# Swapping side chains on a nanobody against a DoxX-like protein

How does a binder grip helices that offer mostly small or greasy side chains? This site on an actinomycete DoxX-like protein is rich in alanine, leucine and other nonpolar residues, with a few polar and charged groups among them. A partner must match its shape without burying charges that have nothing to pair with.

The target sequence: MMLRLAGLVIAGTGAAHFAAPELFNPITKAAFPENTREWTYGVGAVEVALGLAVTSKKTRLLGLAGTAGYAYWLTSRVRAGRAEG

The starting nanobody: QVQLVEYGGGSVQAGGYLRLSCVASGSISSSDILGWYRQAPGKERELVASIVGTDFTDYADSVKGRFTISRDNAKNTVYLQMNSLKPEDTAVYYCAALLLGYDPSTYWGQGTQVTVSS

Structure prediction before any mutation:
């Protein structure tokens, strides 16, 4: 039950990228200063896929592993971008 | 559910300054995204500035260096400090909040008029 809700939160966050992409600029520009809009849509799609994977018991472990890798990768890009600025 | 109310609009001469406030009624987390949009007559609404937490900000090119967004999470308030105002900044300014979660929602204020005279 708890992981199903966590999956929905991840997927919902991903979906929000398509509804209001420009509001994500403070984070997305830090990670992807070039082609920010395309990256916003791309990372949104990844988050939807990962969130849905976490929601389903059949794909949950893959979804959790993917989310951890994605979170690590994105955090590393944001930190690198902030350090250069 | 969140209601947003803008304060601080008005008329100033070019080169002047204004500070807008947007007070939220309801719970806003530090991960939710807050921003200011503006819409001039006959033009499309445009994002002016956005903030996540207290440290992640972004600005439209037209206002960089002149406008500063900030937030006070204890007061559920987001601010827009507008310096070196130009007639081109004349618009209705709207506060917006994107609340994240399993059912993400965008909330809007009613807007406050800013008029900059030559």

Numbering runs sequentially along each chain, not by an antibody scheme. Nothing here is measured: every structure and effect on binding is a model's prediction. Each trial alters the reference, meaning the best design so far, and swaps always refer to binder residues.

## Trial 1: Ile33Lys and Thr106Ile

The complex bearing Ile33Lys and Thr106Ile is likely far looser than with the reference. Ile33, in CDR1, packs against target Leu23 and Phe24, while Thr106, in CDR3, has no steady partner. The variant cannot be placed reliably. A charge against that greasy pair is a plausible cause, though neither swap is tested alone.

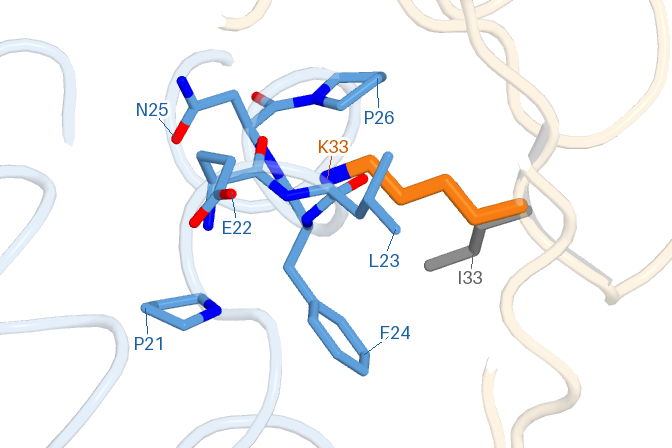
Ile33Lys overlaid on the earlier pose near target Leu23 and Phe24, with the old side chain gray, the new orange and target residues blue. In every panel, a dashed line is a polar contact in that particular model; the discussion ignores those that don't recur across predictions.

## Trial 2: Ser50Tyr and Asp58Glu

Placed in the reference, Ser50Tyr and Asp58Glu shift predicted binding very unfavorably. In CDR2, Ser50 lies against target Pro26, and Asp58 makes a hydrogen bond to target Asn25 and a salt bridge to Lys29. No dependable pose emerges. Both replacements are larger, so either could crowd this area.

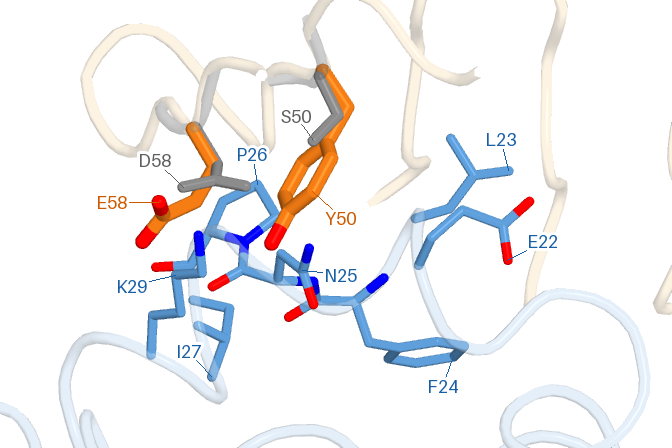
Ser50Tyr and Asp58Glu overlaid on the earlier pose near target Asn25, Pro26 and Lys29.

## Trial 3: Leu100Phe and Pro104Ile

Compared with the reference, Leu100Phe and Pro104Ile produce looser predicted binding. Phe100 rests on target Thr13, which leucine only grazed, but Ile104 keeps target Gly12 while losing Ala16. Binder Tyr102 also leaves target Leu8 and Val9, suggesting that CDR3 sits less well along the helix.

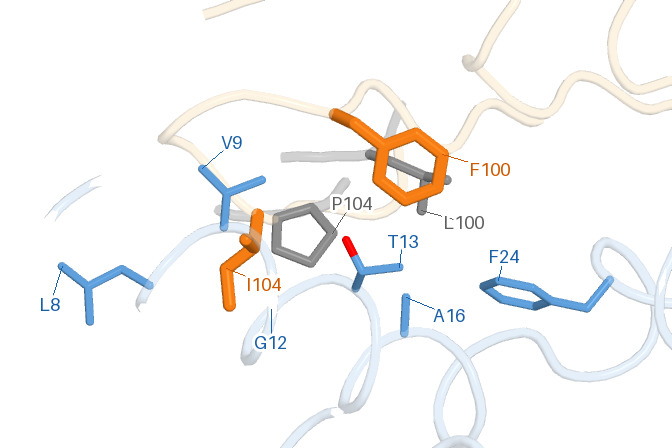
Leu100Phe and Pro104Ile beside target Gly12, Thr13 and Ala16.

## Trial 4: Ser30Asp and Thr106Asp

With Ser30Asp and Thr106Asp, the complex is likely much looser. Neither original residue holds the target steadily, and the variant's placement is uncertain. Added negative charge near a nonpolar surface may be costly, but the contacts do not settle the cause.

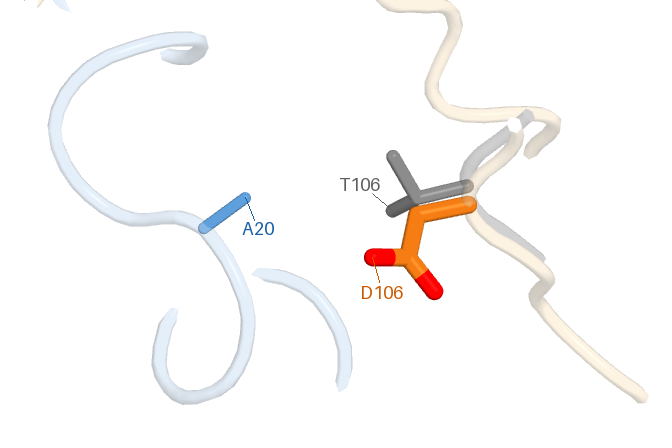
Thr106Asp near target Ala20.

## Trial 5: Val52Ile

Val52Ile shifts predicted binding favorably. Like valine, this CDR2 isoleucine packs against target Pro26 and Ile27, and its extra carbon probably fills the space better. Binder Ser50 gains target Leu23, although binder Phe56 gives up target Pro26 and Val78. This design becomes the reference.

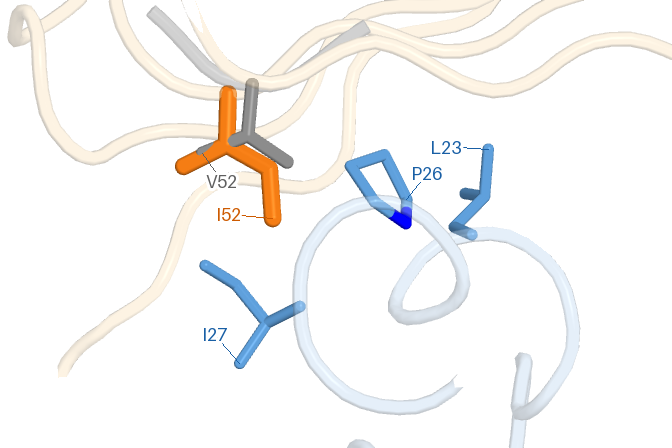
Val52Ile beside target Pro26 and Ile27.

## Trial 6: Gly101Glu

Gly101Glu produces far looser predicted binding. The CDR3 glycine skims target Leu8, Val9, Gly12 and Thr13, whereas glutamate finds no lasting partner. Binder Tyr102 loses target Leu8, and binder Pro104 loses target Ala16. Having no side chain probably lets this position approach the helix closely.

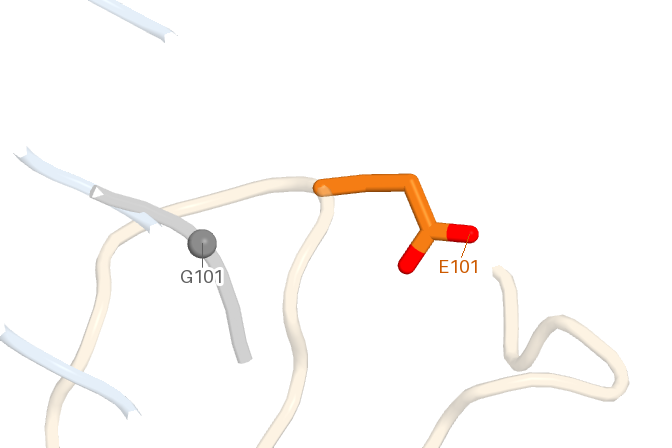
Gly101Glu, with the old binder overlaid on the new pose and no target residue near enough to draw.

## Trial 7: Ile51Val and Thr106Leu

The complex bearing Ile51Val and Thr106Leu is likely tighter. Position 51 only brushes target Pro26 before and after, but Leu106 reaches target Ala20, where threonine had no steady contact. That nonpolar pairing plausibly outweighs binder Leu100 slipping off target Thr13, though the swaps are not separated here. Both carry forward.

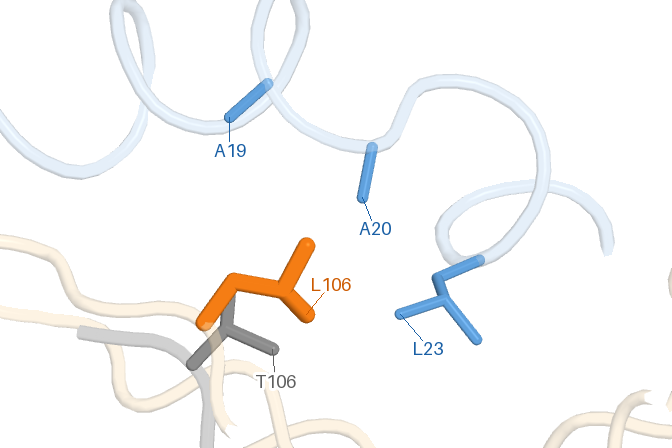
Thr106Leu near target Ala19, Ala20 and Leu23.

## Trial 8: Ile52Val and Leu100Ile

Ile52Val and Leu100Ile shift predicted binding sharply for the worse. Position 52 keeps target Pro26, and Ile100 settles on target Thr13. Undoing the earlier gain at 52 may contribute, but the contacts do not explain so large a drop.

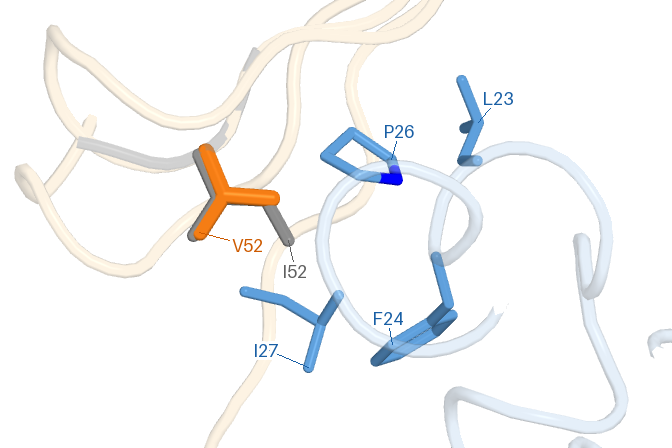
Ile52Val beside target Pro26 and Ile27.

## Trial 9: Phe56Ile and Leu100Thr

Phe56Ile and Leu100Thr produce roughly equivalent predicted binding. Position 56, in CDR2, trades target Ile27 and Arg82 for Pro26, and Thr100 meets target Thr13. The binder backbone gains hydrogen bonds to target Arg82, Lys29 and Thr13, while binder Asp58 loses its bond to target Asn25. Gains and losses may cancel, and the reference stays.

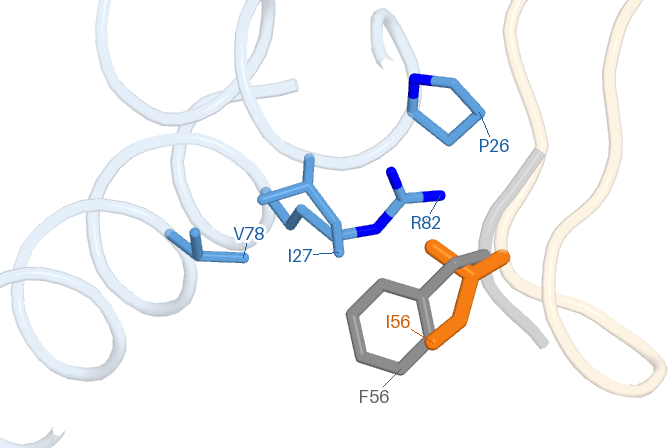
Phe56Ile near target Pro26, Ile27 and Arg82.

## Trial 10: Leu106Val

With Leu106Val, the complex is likely looser. Leucine packs against target Ala20, but the shorter valine merely grazes Ala19 and Ala20. Binder Leu98 also loses target Leu23, although binder Leu100 gains target Thr13. Being nonpolar seems insufficient at 106 without leucine's reach.

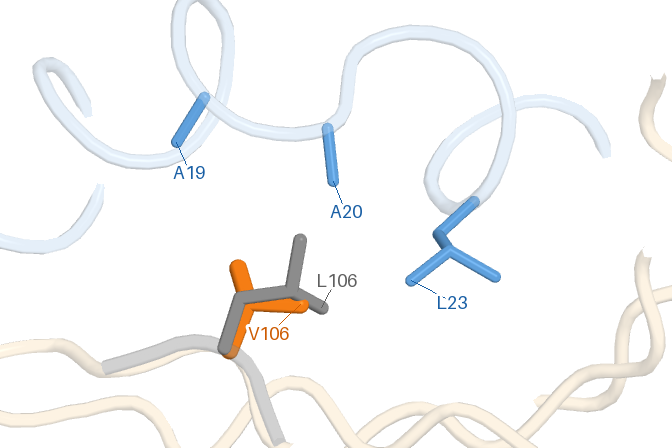
Leu106Val near target Ala19 and Ala20.

## Trial 11: Tyr102Met

Tyr102Met leaves predicted binding about where it was. Tyrosine here lies on target Leu8, and methionine covers both Leu8 and Val9. A flexible nonpolar chain apparently serves as well as the ring. The reference keeps tyrosine.

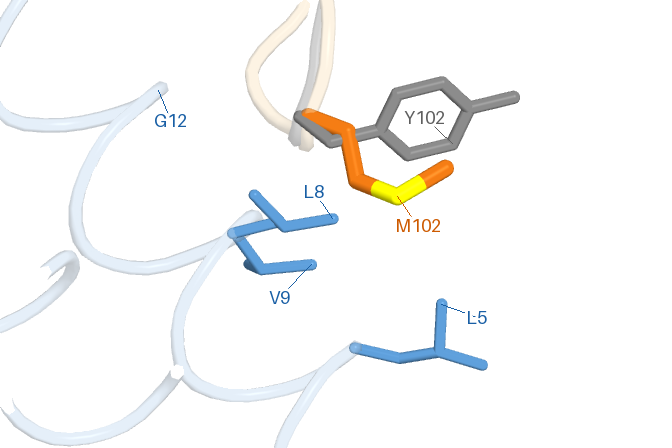
Tyr102Met beside target Leu8 and Val9.

## Trial 12: Asp58Val and Tyr102Asp

Asp58Val and Tyr102Asp produce much looser predicted binding, with no trustworthy pose. Valine cannot replace aspartate's polar bonds to target Asn25 and Lys29, while Asp102 puts a charge where tyrosine met target Leu8. Either mismatch could be responsible.

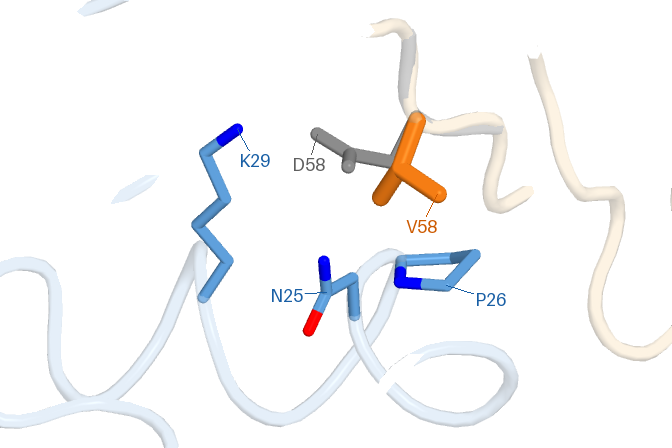
Asp58Val overlaid on the earlier pose near target Asn25, Pro26 and Lys29.

## Trial 13: Leu100Tyr

The complex bearing Leu100Tyr is likely looser. Tyrosine packs against target Val9 and hydrogen-bonds to Thr13, engaging more than leucine did. Yet despite some gains elsewhere, binder Leu98, Tyr102 and Pro104 lose target Leu23, Leu8 and Ala16, respectively. The ring seems to make its contacts at its neighbors' expense.

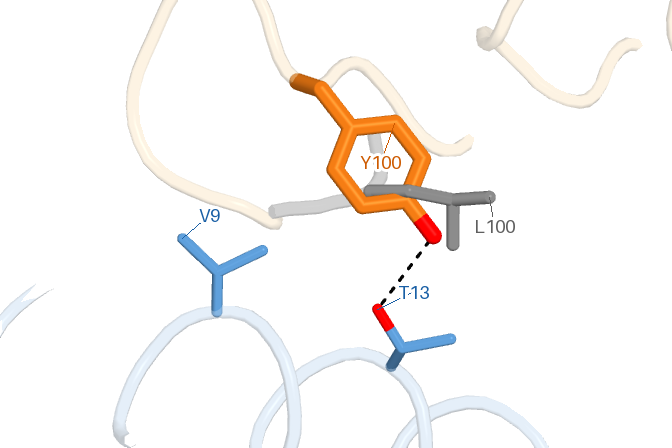
Leu100Tyr near target Val9 and Thr13, with the old binder overlaid on the new pose.

## Trial 14: Ser50Arg

Ser50Arg shifts predicted binding very unfavorably. In the reference, serine nestles against target Leu23 and Pro26 and hydrogen-bonds to the Leu23 backbone. The arginine variant has no reliable pose. As with tyrosine earlier, a large side chain probably lacks room.

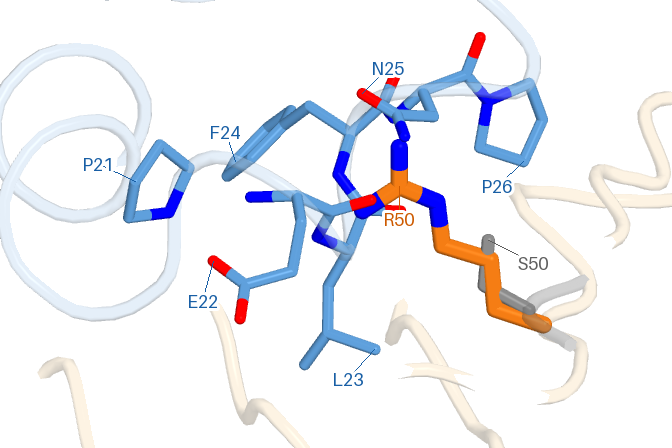
Ser50Arg overlaid on the earlier pose near target Leu23 and Pro26.

## Trial 15: Ser31Gly and Leu34Met

Ser31Gly and Leu34Met produce tighter predicted binding. Both lie in CDR1: before and after, position 31 has no steady partner and 34 only brushes target Leu23. The gains appear in CDR3, where Leu100 packs against target Thr13 and Phe24, and Gly101 makes a backbone-to-backbone hydrogen bond with Thr13. The effect is probably indirect and cannot be assigned to either swap. Both enter the reference.

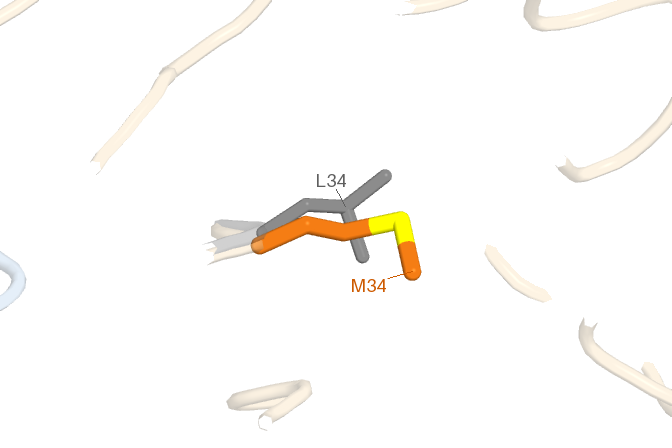
Leu34Met, with no target residue near enough to draw.

## Trial 16: Thr57Ser and Leu98Trp

With Thr57Ser and Leu98Trp, the complex is likely far looser. Position 57 still just grazes target Pro26. In CDR3, Leu98 fits against target Ala16, Leu23 and Phe24, whereas tryptophan drops Phe24 and spreads onto Ala19 and Ala20. Although other packing appears, binder Ser50 loses its hold on target Leu23 and Pro26, so the large ring may be displacing the binder.

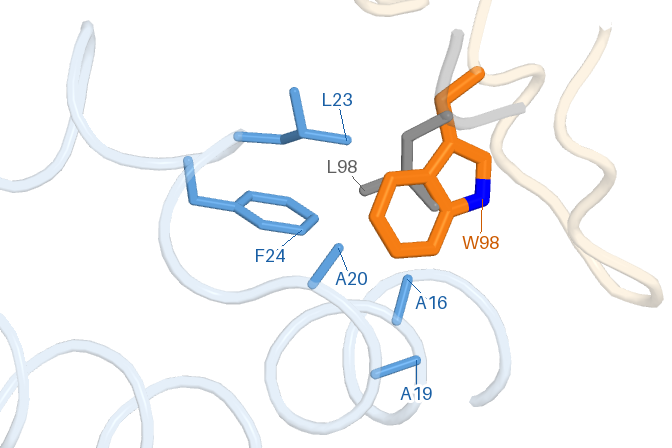
Leu98Trp among target Ala16, Ala19, Ala20, Leu23 and Phe24.

## Trial 17: Tyr59Asp

Tyr59Asp leaves predicted binding essentially unchanged. Either CDR2 residue only skims target Lys29, and no new salt bridge forms, while binder Asp58 loses its packing against that lysine. An opposite charge nearby seems insufficient without suitable geometry. The swap is not kept.

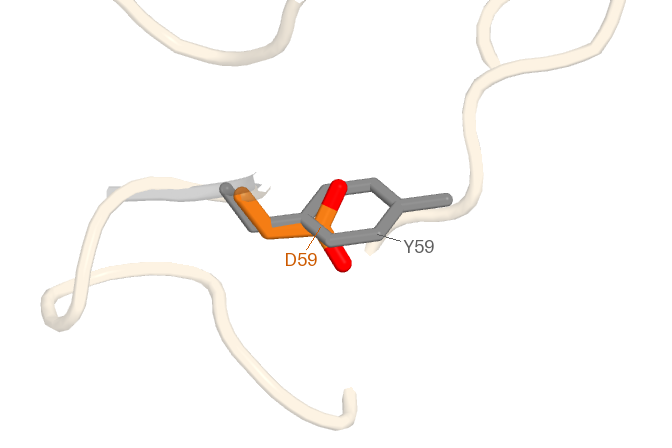
Tyr59Asp, with no target residue near enough to draw.

## Trial 18: Pro104Leu and Leu106Gln

Pro104Leu and Leu106Gln produce far looser predicted binding. Leu104 keeps target Gly12 but exchanges Ala16 for Ala15, and polar Gln106 only brushes target Ala20 and Leu23. Binder Ser50 and Tyr102 lose target Leu23 and Leu8, respectively. Losing proline's rigidity, leucine's packing, or both may unsettle the interface.

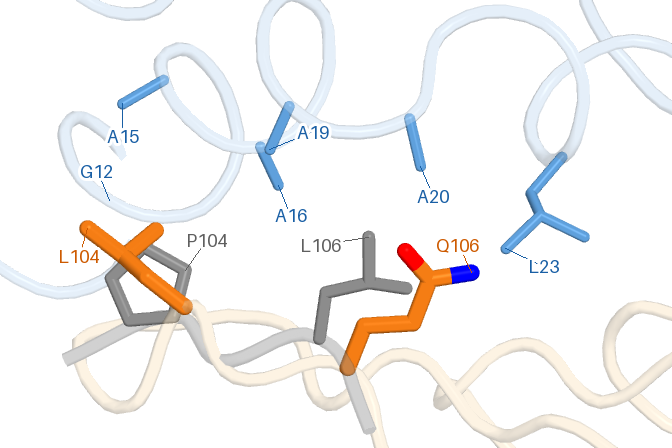
Pro104Leu and Leu106Gln near target Gly12, Ala15, Ala16 and Ala20.

## Trial 19: Leu106Asp

The complex bearing Leu106Asp is likely looser. Aspartate touches target Ala19 instead of Ala20, and alanine offers its charge no partner. Binder Asp58 also loses its hydrogen bond to target Asn25, and binder Leu98 leaves target Leu23. As with valine, the shorter side chain seems a poor substitute for leucine.

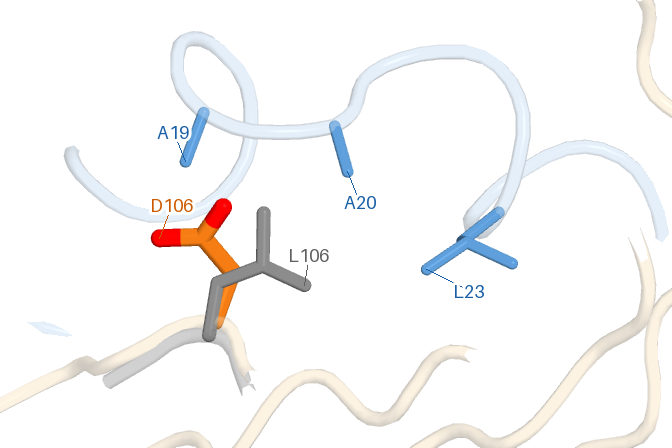
Leu106Asp near target Ala19 and Ala20.

## The resulting design

The best design comes from trial 15 and carries Ser31Gly, Leu34Met, Ile51Val, Val52Ile and Thr106Leu. It is predicted to bind far better than the starting nanobody, with a confidently modelled interface.

Its sequence: QVQLVEYGGGSVQAGGYLRLSCVASGSISSGDIMGWYRQAPGKERELVASVIGTDFTDYADSVKGRFTISRDNAKNTVYLQMNSLKPEDTAVYYCAALLLGYDPSLYWGQGTQVTVSS

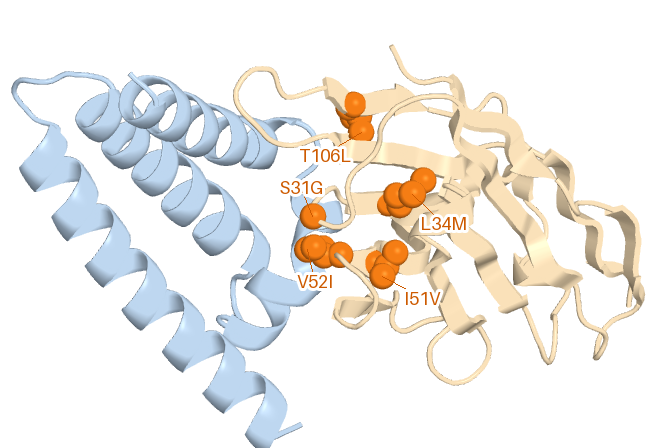
The final complex, with the target pale blue, the binder pale orange and side chains differing from the start as orange spheres.

## What this target wants from a binder

The predictions favor moderately sized nonpolar side chains over the greasy center. Binder Ile33 and Leu98 cover target Leu23 and Phe24, with framework Tyr37 also on Leu23. Isoleucine at 52 suits target Pro26, and leucine at 106 reaches target Ala20, outperforming valine and aspartate.

Along target Leu5 to Ala16, they favor a close-lying CDR3: Leu100 against Thr13, glycine at 101, tyrosine or methionine at 102, and Pro104 over Gly12 and Ala16, although proline is only ever replaced alongside another swap. Supporting CDR1 positions, 31 or 34, appear able to improve this fit indirectly.

The favored polar residues have specific partners. Small Ser50 bonds to the target's Leu23 backbone, and Asp58 pairs with target Asn25 and Lys29, though its importance is inferred from contacts and paired swaps. Binder positions 56 and 59 look more tolerant.

The predictions disfavor bulk at 50, large rings at 100 and probably 98, and unpaired charge at 101 and 106, probably also at 33 and 102. A new contact appears most useful when the neighboring residues keep theirs.